The target was a 2Fe-2S ferredoxin from Cytophagales, a member of a family of small iron-sulfur electron carriers. The site addressed by the binder, a nanobody, consisted almost entirely of loops. All structures and binding outcomes described here came from computation, and none was measured.

Target sequence: MPKITIKNLNNQEVDLYDPNKSVLQHLGEAYIDWMQACGGKGRCTTCAMVVHNGTQYLNVLTAAEEKFKNLGRLNSNQRLACQCVASGDIVISTPEKYQLPHVNYSDN

Starting nanobody, numbered sequentially rather than by an antibody scheme: QVQLQESGGGLVQSGGSLRLSCAASRNISNYVWMGWYRQAPGNQRELVASILSDGRTFYVDSVKGRFTISRDIAENTVYLQMNSLNPEDTAVYYCKGILLEEVGVDDYWGKGTQVTVSS

Predicted starting complex, target first:
């Protein structure tokens, strides 16, 4: 079973059990708080994730992601977790800007 | 202009209570989260309590059971009720808000309010 490894949450692992659900949906169903100010609808960048490994397993950039990248609002190493479906193992982290106050992030 | 303004600080005896207010110039429903930080002399600014847009609240261990963060949307204000104060709570208290702006977020800080707890 493919999995998400969250580097800056002490390498916590989340199973990618549903190939039709987004990365953000898998995180939410695993009770991992992730910023999503627009409700995961691709209208903002707050669900961004840094992708350290496994980009080949992610879908191509969506129109929403292309828009934000062209506006300089999404970094080259980032994808929107609400826009991504993963078919293999990925390693991600929460960008510092979008970290939540109650979550204890690790130094990685 | 986005502004956060703290009030309610002051001098209080050990065991006493204070209520801090953070008045926002923008609708507080638009903040992803808001929180109270404090900074004692010689220390780093530290998170004390936070409230998310969904209403969930969180506290550091040193204030659990003594401090309560809340908000009043009609008054556009976030509060920190501080009970059972002790001298270790002496600090400047800062309101912080993480405001959703168009596509991302920006953080905003108030100017701070002094809380002094005498023994």
């Amino acid at each position: 079973m493919p999995k998400i490894t969250i580097k800056n949450l002490n390498n916590q692992e989340v199973d990618l059990y549903d190939p039709n659900k987004s990365v953000l949906q898998h995180l939410g169903e695993a009770y991992i708080d992730w910023m999503q100010a627009c409700g995961g609808k691709g209208r903002c960048t707050t669900c961004a994730m840094v992708v350290h490994n496994g980009t080949q397993y992610l879908n191509v950039l969506t129109a929403a992601e292309e828009k934000f990248k062209n506006l300089g609002r999404l970094n080259s190493n980032q994808r929107l977790a609400c826009q991504c479906v993963a078919s293999g193992d990925i390693v991600i982290s929460t960008p510092e800007k979008y970290q939540l106050p109650h979550v204890n992030y690790s130094d990685n | 202009q986005v502004q956060l303004q703290e009030s309610g600080g002051g001098l209080v005896q050990s065991g006493g209570s204070l209520r801090l207010s953070c008045a926002a110039s923008r609708n507080i429903s638009n903040y992803v989260w808001m929180g109270w930080y404090r900074q004692a002399p010689g220390n780093q600014r530290e998170l004390v309590a936070s409230i998310l847009s969904d209403g969930r609240t969180f506290y550091v261990d040193s204030v659990k059971g003594r401090f309560t963060i809340s908000r009043d949307i009609a008054e556009n204000t976030v509060y920190l009720q501080m009970n059972s104060l002790n001298p270790e709570d002496t600090a400047v208290y800062y309101c912080k808000g993480i405001l959703l702006e168009e596509v991302g977020v920006d953080d905003y800080w108030g100017k701070g309010t002094q809380v002094t707890v005498s023994s």

In the starting model, the binder's W33 (CDR1), L47 (framework), S50 and L52 (both CDR2) gathered around target P101. Binder F58 lay against target H102, and binder R56 formed a salt bridge with target D33. Binder V32 and L100 touched target M35 and A37, respectively. In CDR3, V103 hydrogen-bonded through its backbone to target T45 and rested on target F68 and R73. This design was the first parent sequence, the best so far on which each variant was built.

V105→A, in CDR3, brought a large predicted loss in complex formation. The valine had packed against target K97 and Y98, with a backbone hydrogen bond to K97, whereas alanine only grazed these residues and T46. Removing two methyl groups probably left too little side chain to hold this stretch of the loop in place.

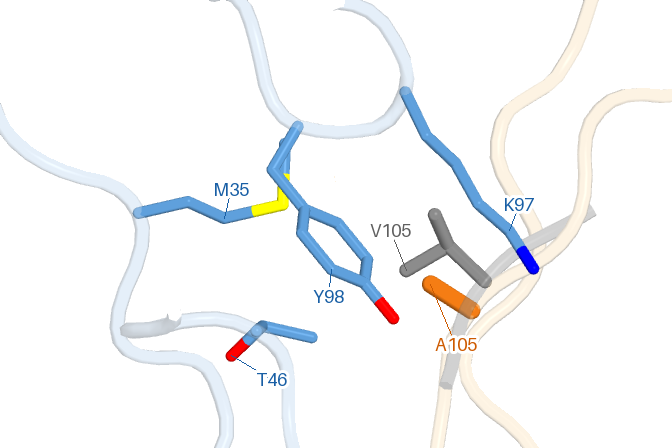
V105→A beside target M35, T46, K97 and Y98, with the old side chain in gray, the new one in orange and target residues in blue. These views use one predicted model apiece and draw its polar contacts as dashes; the description keeps to bonds found in a majority of the models.

For V103→T + V105→A, computed binding was much weaker. No reliable pose emerged to show what became of the two CDR3 valines' contacts. Threonine put a hydroxyl where V103 had met target F68 and R73, but the alanine edit was already costly alone, so the threonine's own effect remained unknown.

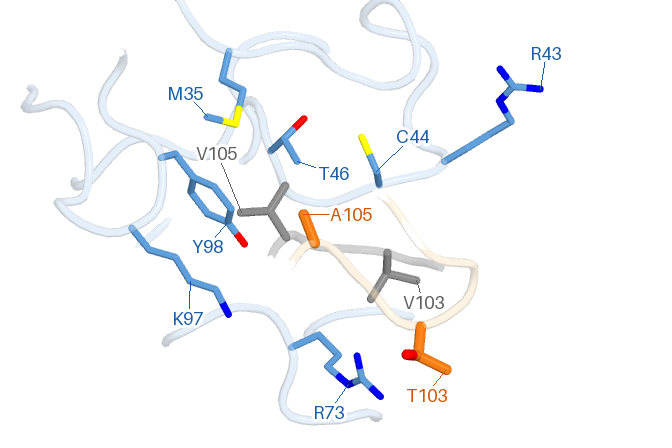
V103→T + V105→A laid onto the parent's pose, near target C44, T46, R73, K97 and Y98.

Versus the parent sequence, the F58→R variant was predicted to be the stronger binder. This CDR2 arginine still packed on target H102 and added a salt bridge to target D33, which phenylalanine could not offer. The pose shifted: binder W33 gained a hydrogen bond to H102 and contact with target L100, and binder V32 reached target A37. Binder S50 and L52 left P101, and V103 lost its backbone-to-backbone bond with T45. The new charge pair plausibly outweighed these losses, and the edit was carried forward.

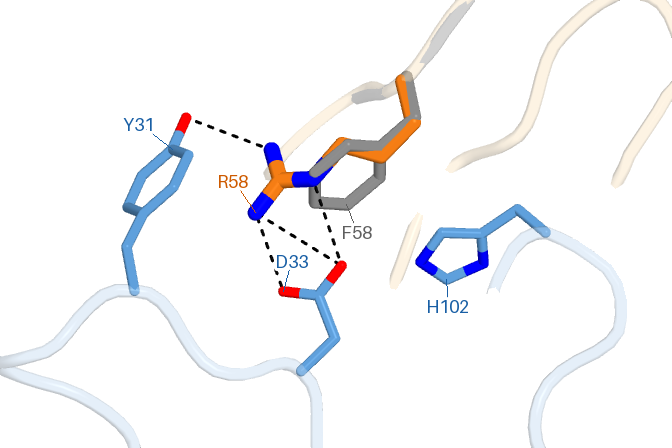
F58→R near target Y31, D33 and H102, with the old binder laid onto the new pose.

R58→Y had a large predicted cost. Tyrosine kept the packing on target H102 but gave up the salt bridge to D33. The pose moved again, restoring binder V103's bonds to target T45 while undoing the contacts that W33 and V32 had just gained. In this background, a neutral ring apparently could not replace the charge.

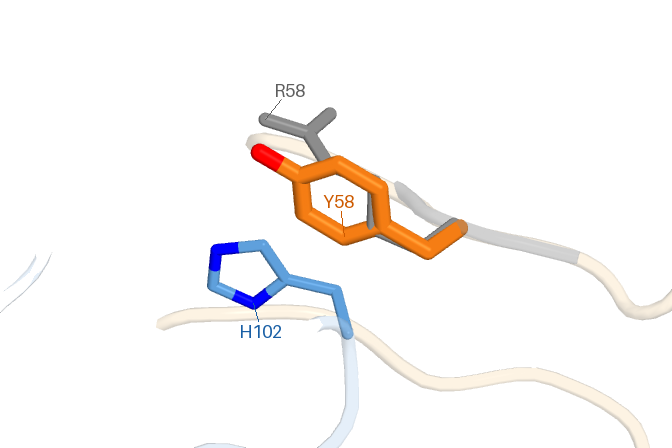
R58→Y near target H102, with the old binder laid onto the new pose.

Computed binding was also much weaker for R58→I, which gave no trustworthy pose. Isoleucine had neither a charge for target D33 nor a long or flat surface to lay against H102, so it may have forfeited both of the arginine's roles.

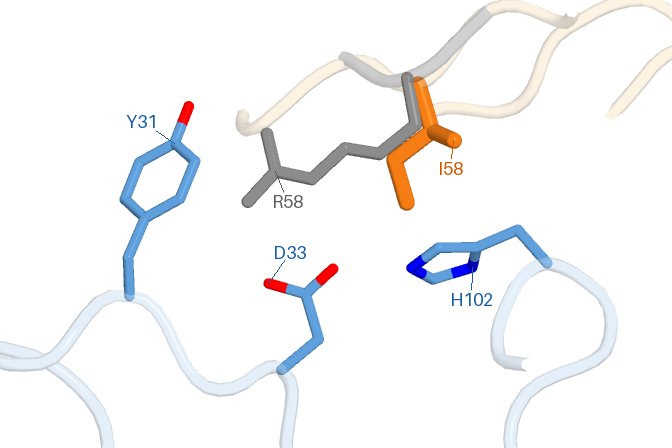
R58→I laid onto the parent's pose, near target Y31, D33 and H102.

The W33→S variant was expected to bind far more weakly than the parent sequence. The CDR1 tryptophan had covered target L100 and P101 and hydrogen-bonded to H102. With serine, the complex could not be placed confidently, suggesting that the broad indole ring was a main support of the interface.

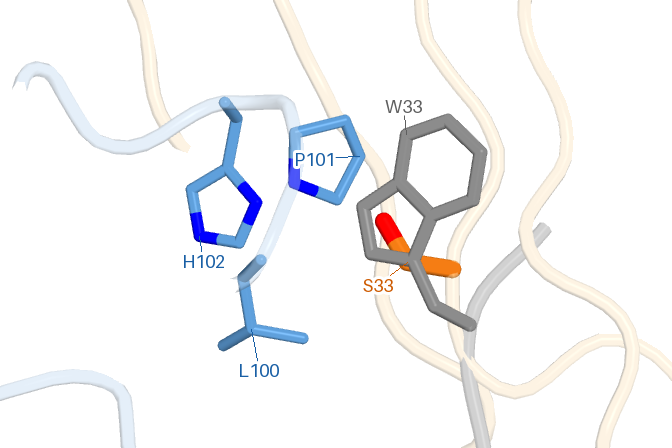
W33→S beside target L100, P101 and H102.

S50→Q led to a large predicted drop in binding. The small CDR2 serine had sat against target H102, and glutamine left the pose uncertain. Crowding in the space next to P101 and H102 was a plausible cause.

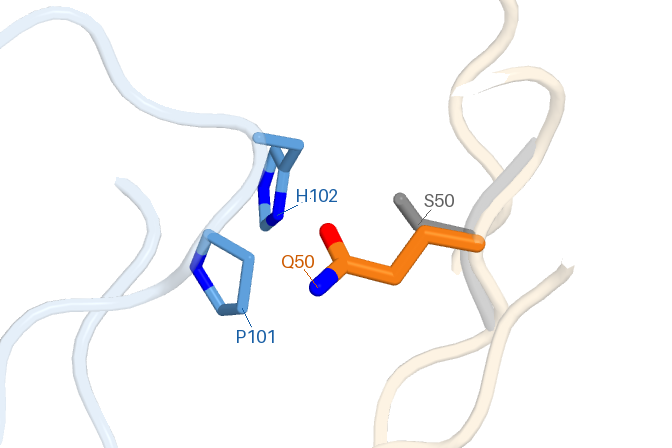
S50→Q laid onto the parent's pose, near target P101 and H102.

For V32→M, in CDR1, modelled binding fell sharply. Methionine retained the valine's packing on target M35 and A37 and extended to T46, but binder L100 lost its contacts with target A37 and C44. The longer side chain seemed to gain its extra contact at a neighbor's expense.

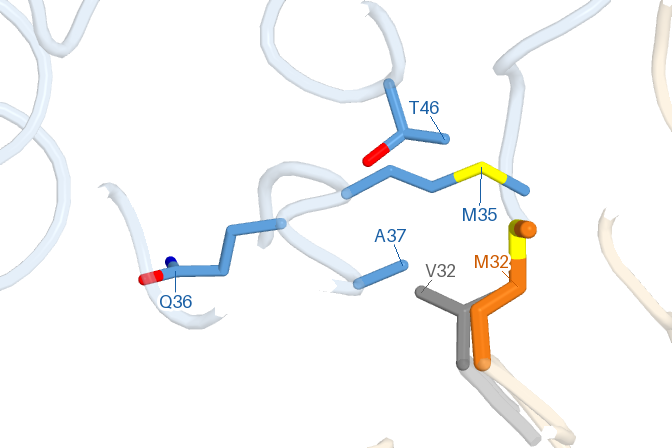
V32→M among target M35, Q36, A37 and T46.

The S53→Q variant was predicted to bind about as well as the parent sequence. This CDR2 serine had only brushed target Q36, while glutamine packed on A37 and hydrogen-bonded to its backbone. Binder L100 lost contact with target C44, perhaps offsetting the benefit, and the edit was not kept.

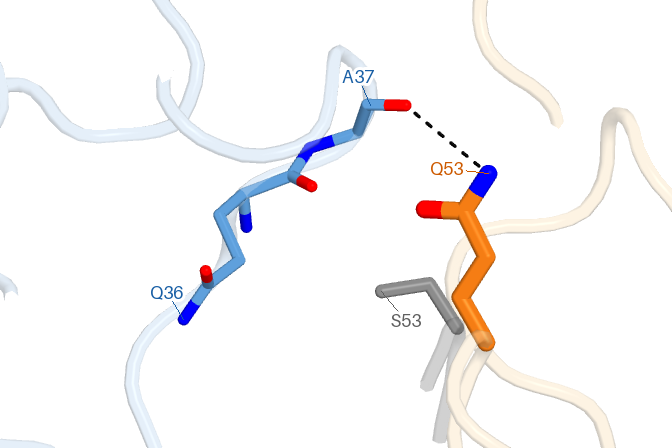
S53→Q beside target Q36 and A37.

S50→T produced a large predicted loss, with no dependable pose. Threonine retained the hydroxyl and added just one methyl group, suggesting that the serine's position against target H102 had little room for a branch.

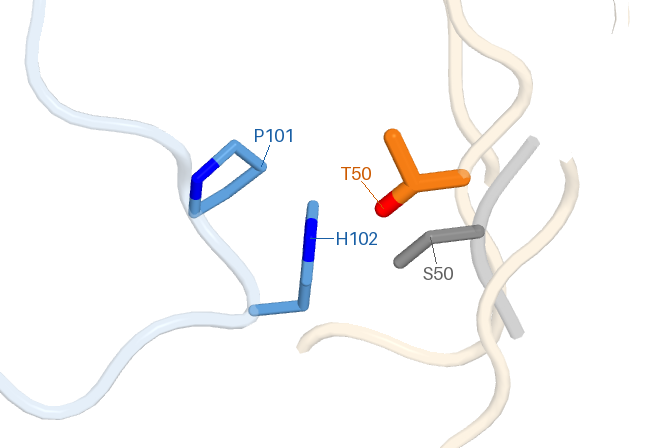
S50→T beside target P101 and H102.

Computed binding was essentially unaltered by L100→V in the binder's CDR3. Leucine had packed on target A37 and C44, and valine packed on A37 and T46. Either aliphatic side chain appeared adequate here, and leucine stayed.

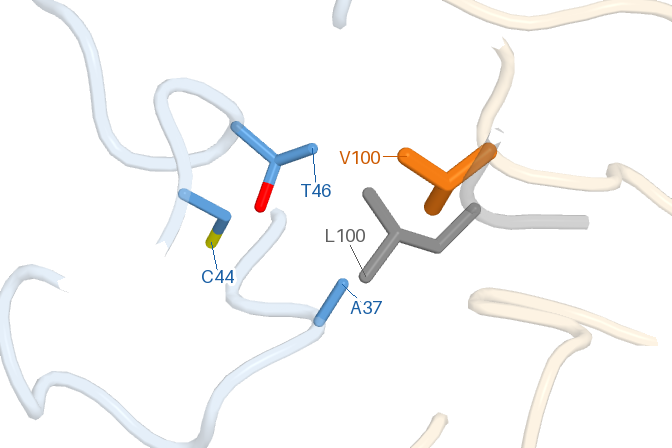
Binder L100→V near target A37, C44 and T46.

Against the parent sequence, the S53→Y variant was the weaker binder in the prediction. Tyrosine turned a glancing touch on target Q36 into packing and a hydrogen bond, but binder I98 came off target M35. As with glutamine, a new contact at this position was accompanied by a loss in CDR3, here possibly a costlier one.

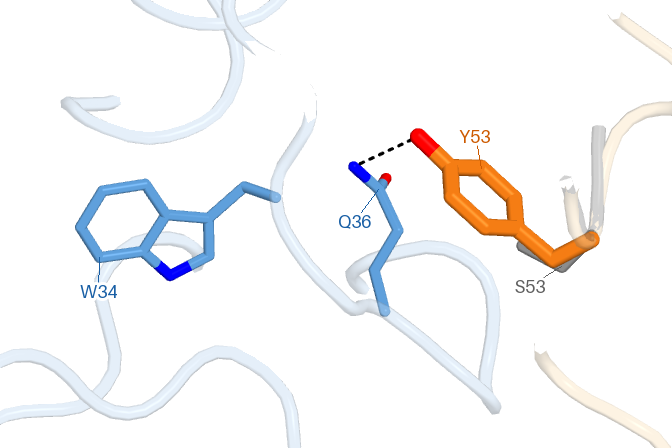
S53→Y beside target W34 and Q36.

S50→P caused a large loss in predicted complex formation. Proline packed on target P101 instead of H102, and the pose shifted. Binder V103 regained its bonds to target T45 and binder R58 bonded to the H102 backbone, but W33 lost target L100 and its hydrogen bond to H102, and V32 left A37. Like the other replacements for S50, proline was bulkier than serine, and it may also have strained the backbone.

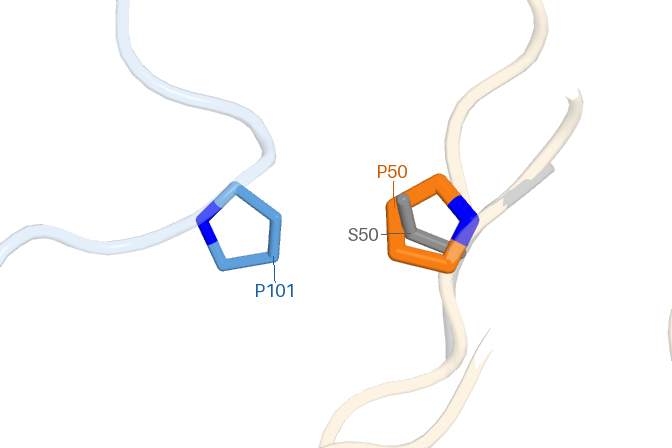
S50→P near target P101, with the old binder laid onto the new pose.

For G104→D, in CDR3, computed binding was tighter. Glycine had scarcely reached target Y98. Aspartate packed on it, hydrogen-bonded to it and formed salt bridges with target R73 and K97. Next door, binder V103 recovered its bonds to target T45 and its packing on F68, although binder L52, L100 and E102 each lost a contact. A short acidic side chain seemed well matched to this basic patch, and the edit joined R58 in the parent sequence.

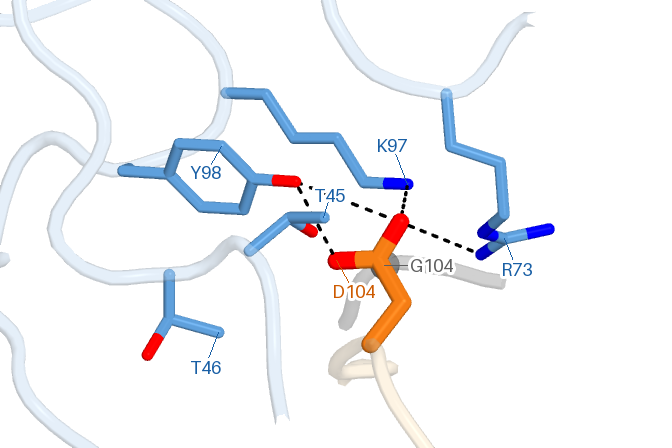
G104→D among target T45, T46, R73, K97 and Y98.

The D104→Q variant was predicted to be a weaker binder than its parent. Glutamine made no lasting contact with the target, giving up both salt bridges and the hold on Y98. Binder V103 also lost its backbone-to-backbone bond with target T45, and scattered new contacts did not appear to compensate. Polarity alone seemed insufficient, pointing to aspartate's charge and perhaps its shorter reach.

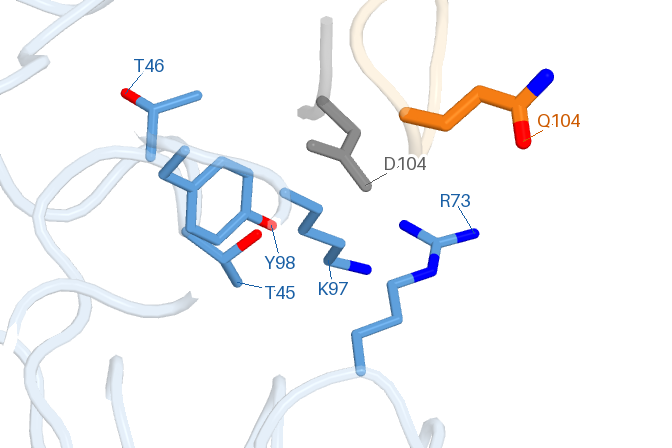
D104→Q among target T45, T46, R73, K97 and Y98.

R58→F + I98→N gave a predicted gain in binding, and both edits were kept. Phenylalanine packed on target H102 without the salt bridge to D33. In CDR3, asparagine only skimmed target M35, where isoleucine had packed on M35 and P101. Binder S50 returned to target P101 and D104 gained a hydrogen bond to target T45, while W33 lost target L100 and its bond to H102, and L47 also left H102. These contacts did not readily explain the gain, and neither edit was tested alone in this background. Arginine at position 58 was evidently not required in every context.

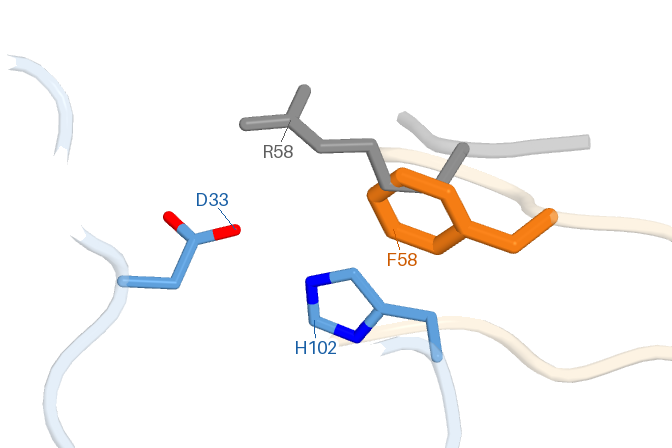
R58→F near target D33 and H102.

This variant was the best overall, with a confidently modelled interface and far better predicted binding than the start. Because position 58 had reverted, it differed from the starting nanobody only by I98→N + G104→D.

Final sequence: QVQLQESGGGLVQSGGSLRLSCAASRNISNYVWMGWYRQAPGNQRELVASILSDGRTFYVDSVKGRFTISRDIAENTVYLQMNSLNPEDTAVYYCKGNLLEEVDVDDYWGKGTQVTVSS

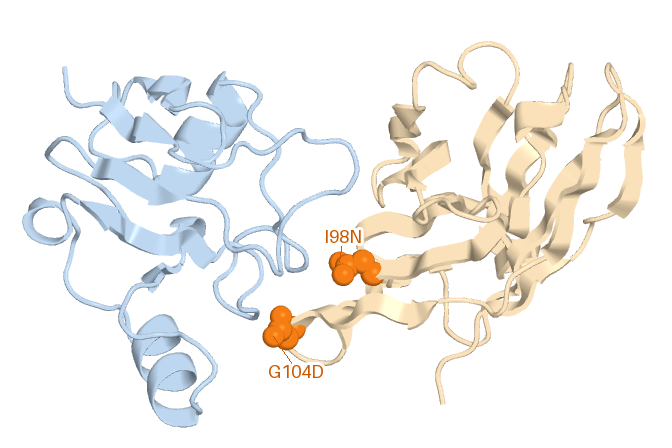
The final complex, with the target in pale blue, the binder in pale orange and the side chains that differ from the start as orange spheres.

Taken together, the predictions favored a binder that held two parts of this target. Around target P101 and H102, they favored a large aromatic at binder position 33 and a small serine at 50. Position 58 needed to pack on H102: arginine, which also reached target D33, was preferred in the earlier background, while phenylalanine served alongside N98 and D104. Binder R56 paired with D33 in both the starting and final models but was never varied.

Around target T45, R73, K97 and Y98, the predictions favored aspartate at binder position 104 between two valines, with V103 supplying backbone hydrogen bonds and V105 hydrophobic packing. Near target M35 and A37, valine suited binder position 32, and leucine or valine suited 100. The edits to avoid were shrinking W33 or V105, enlarging S50 or V32, replacing D104 with a neutral amide, and placing tyrosine at 53 or tyrosine or isoleucine at 58. An added contact was no guarantee of better predicted binding when a neighbor lost its own.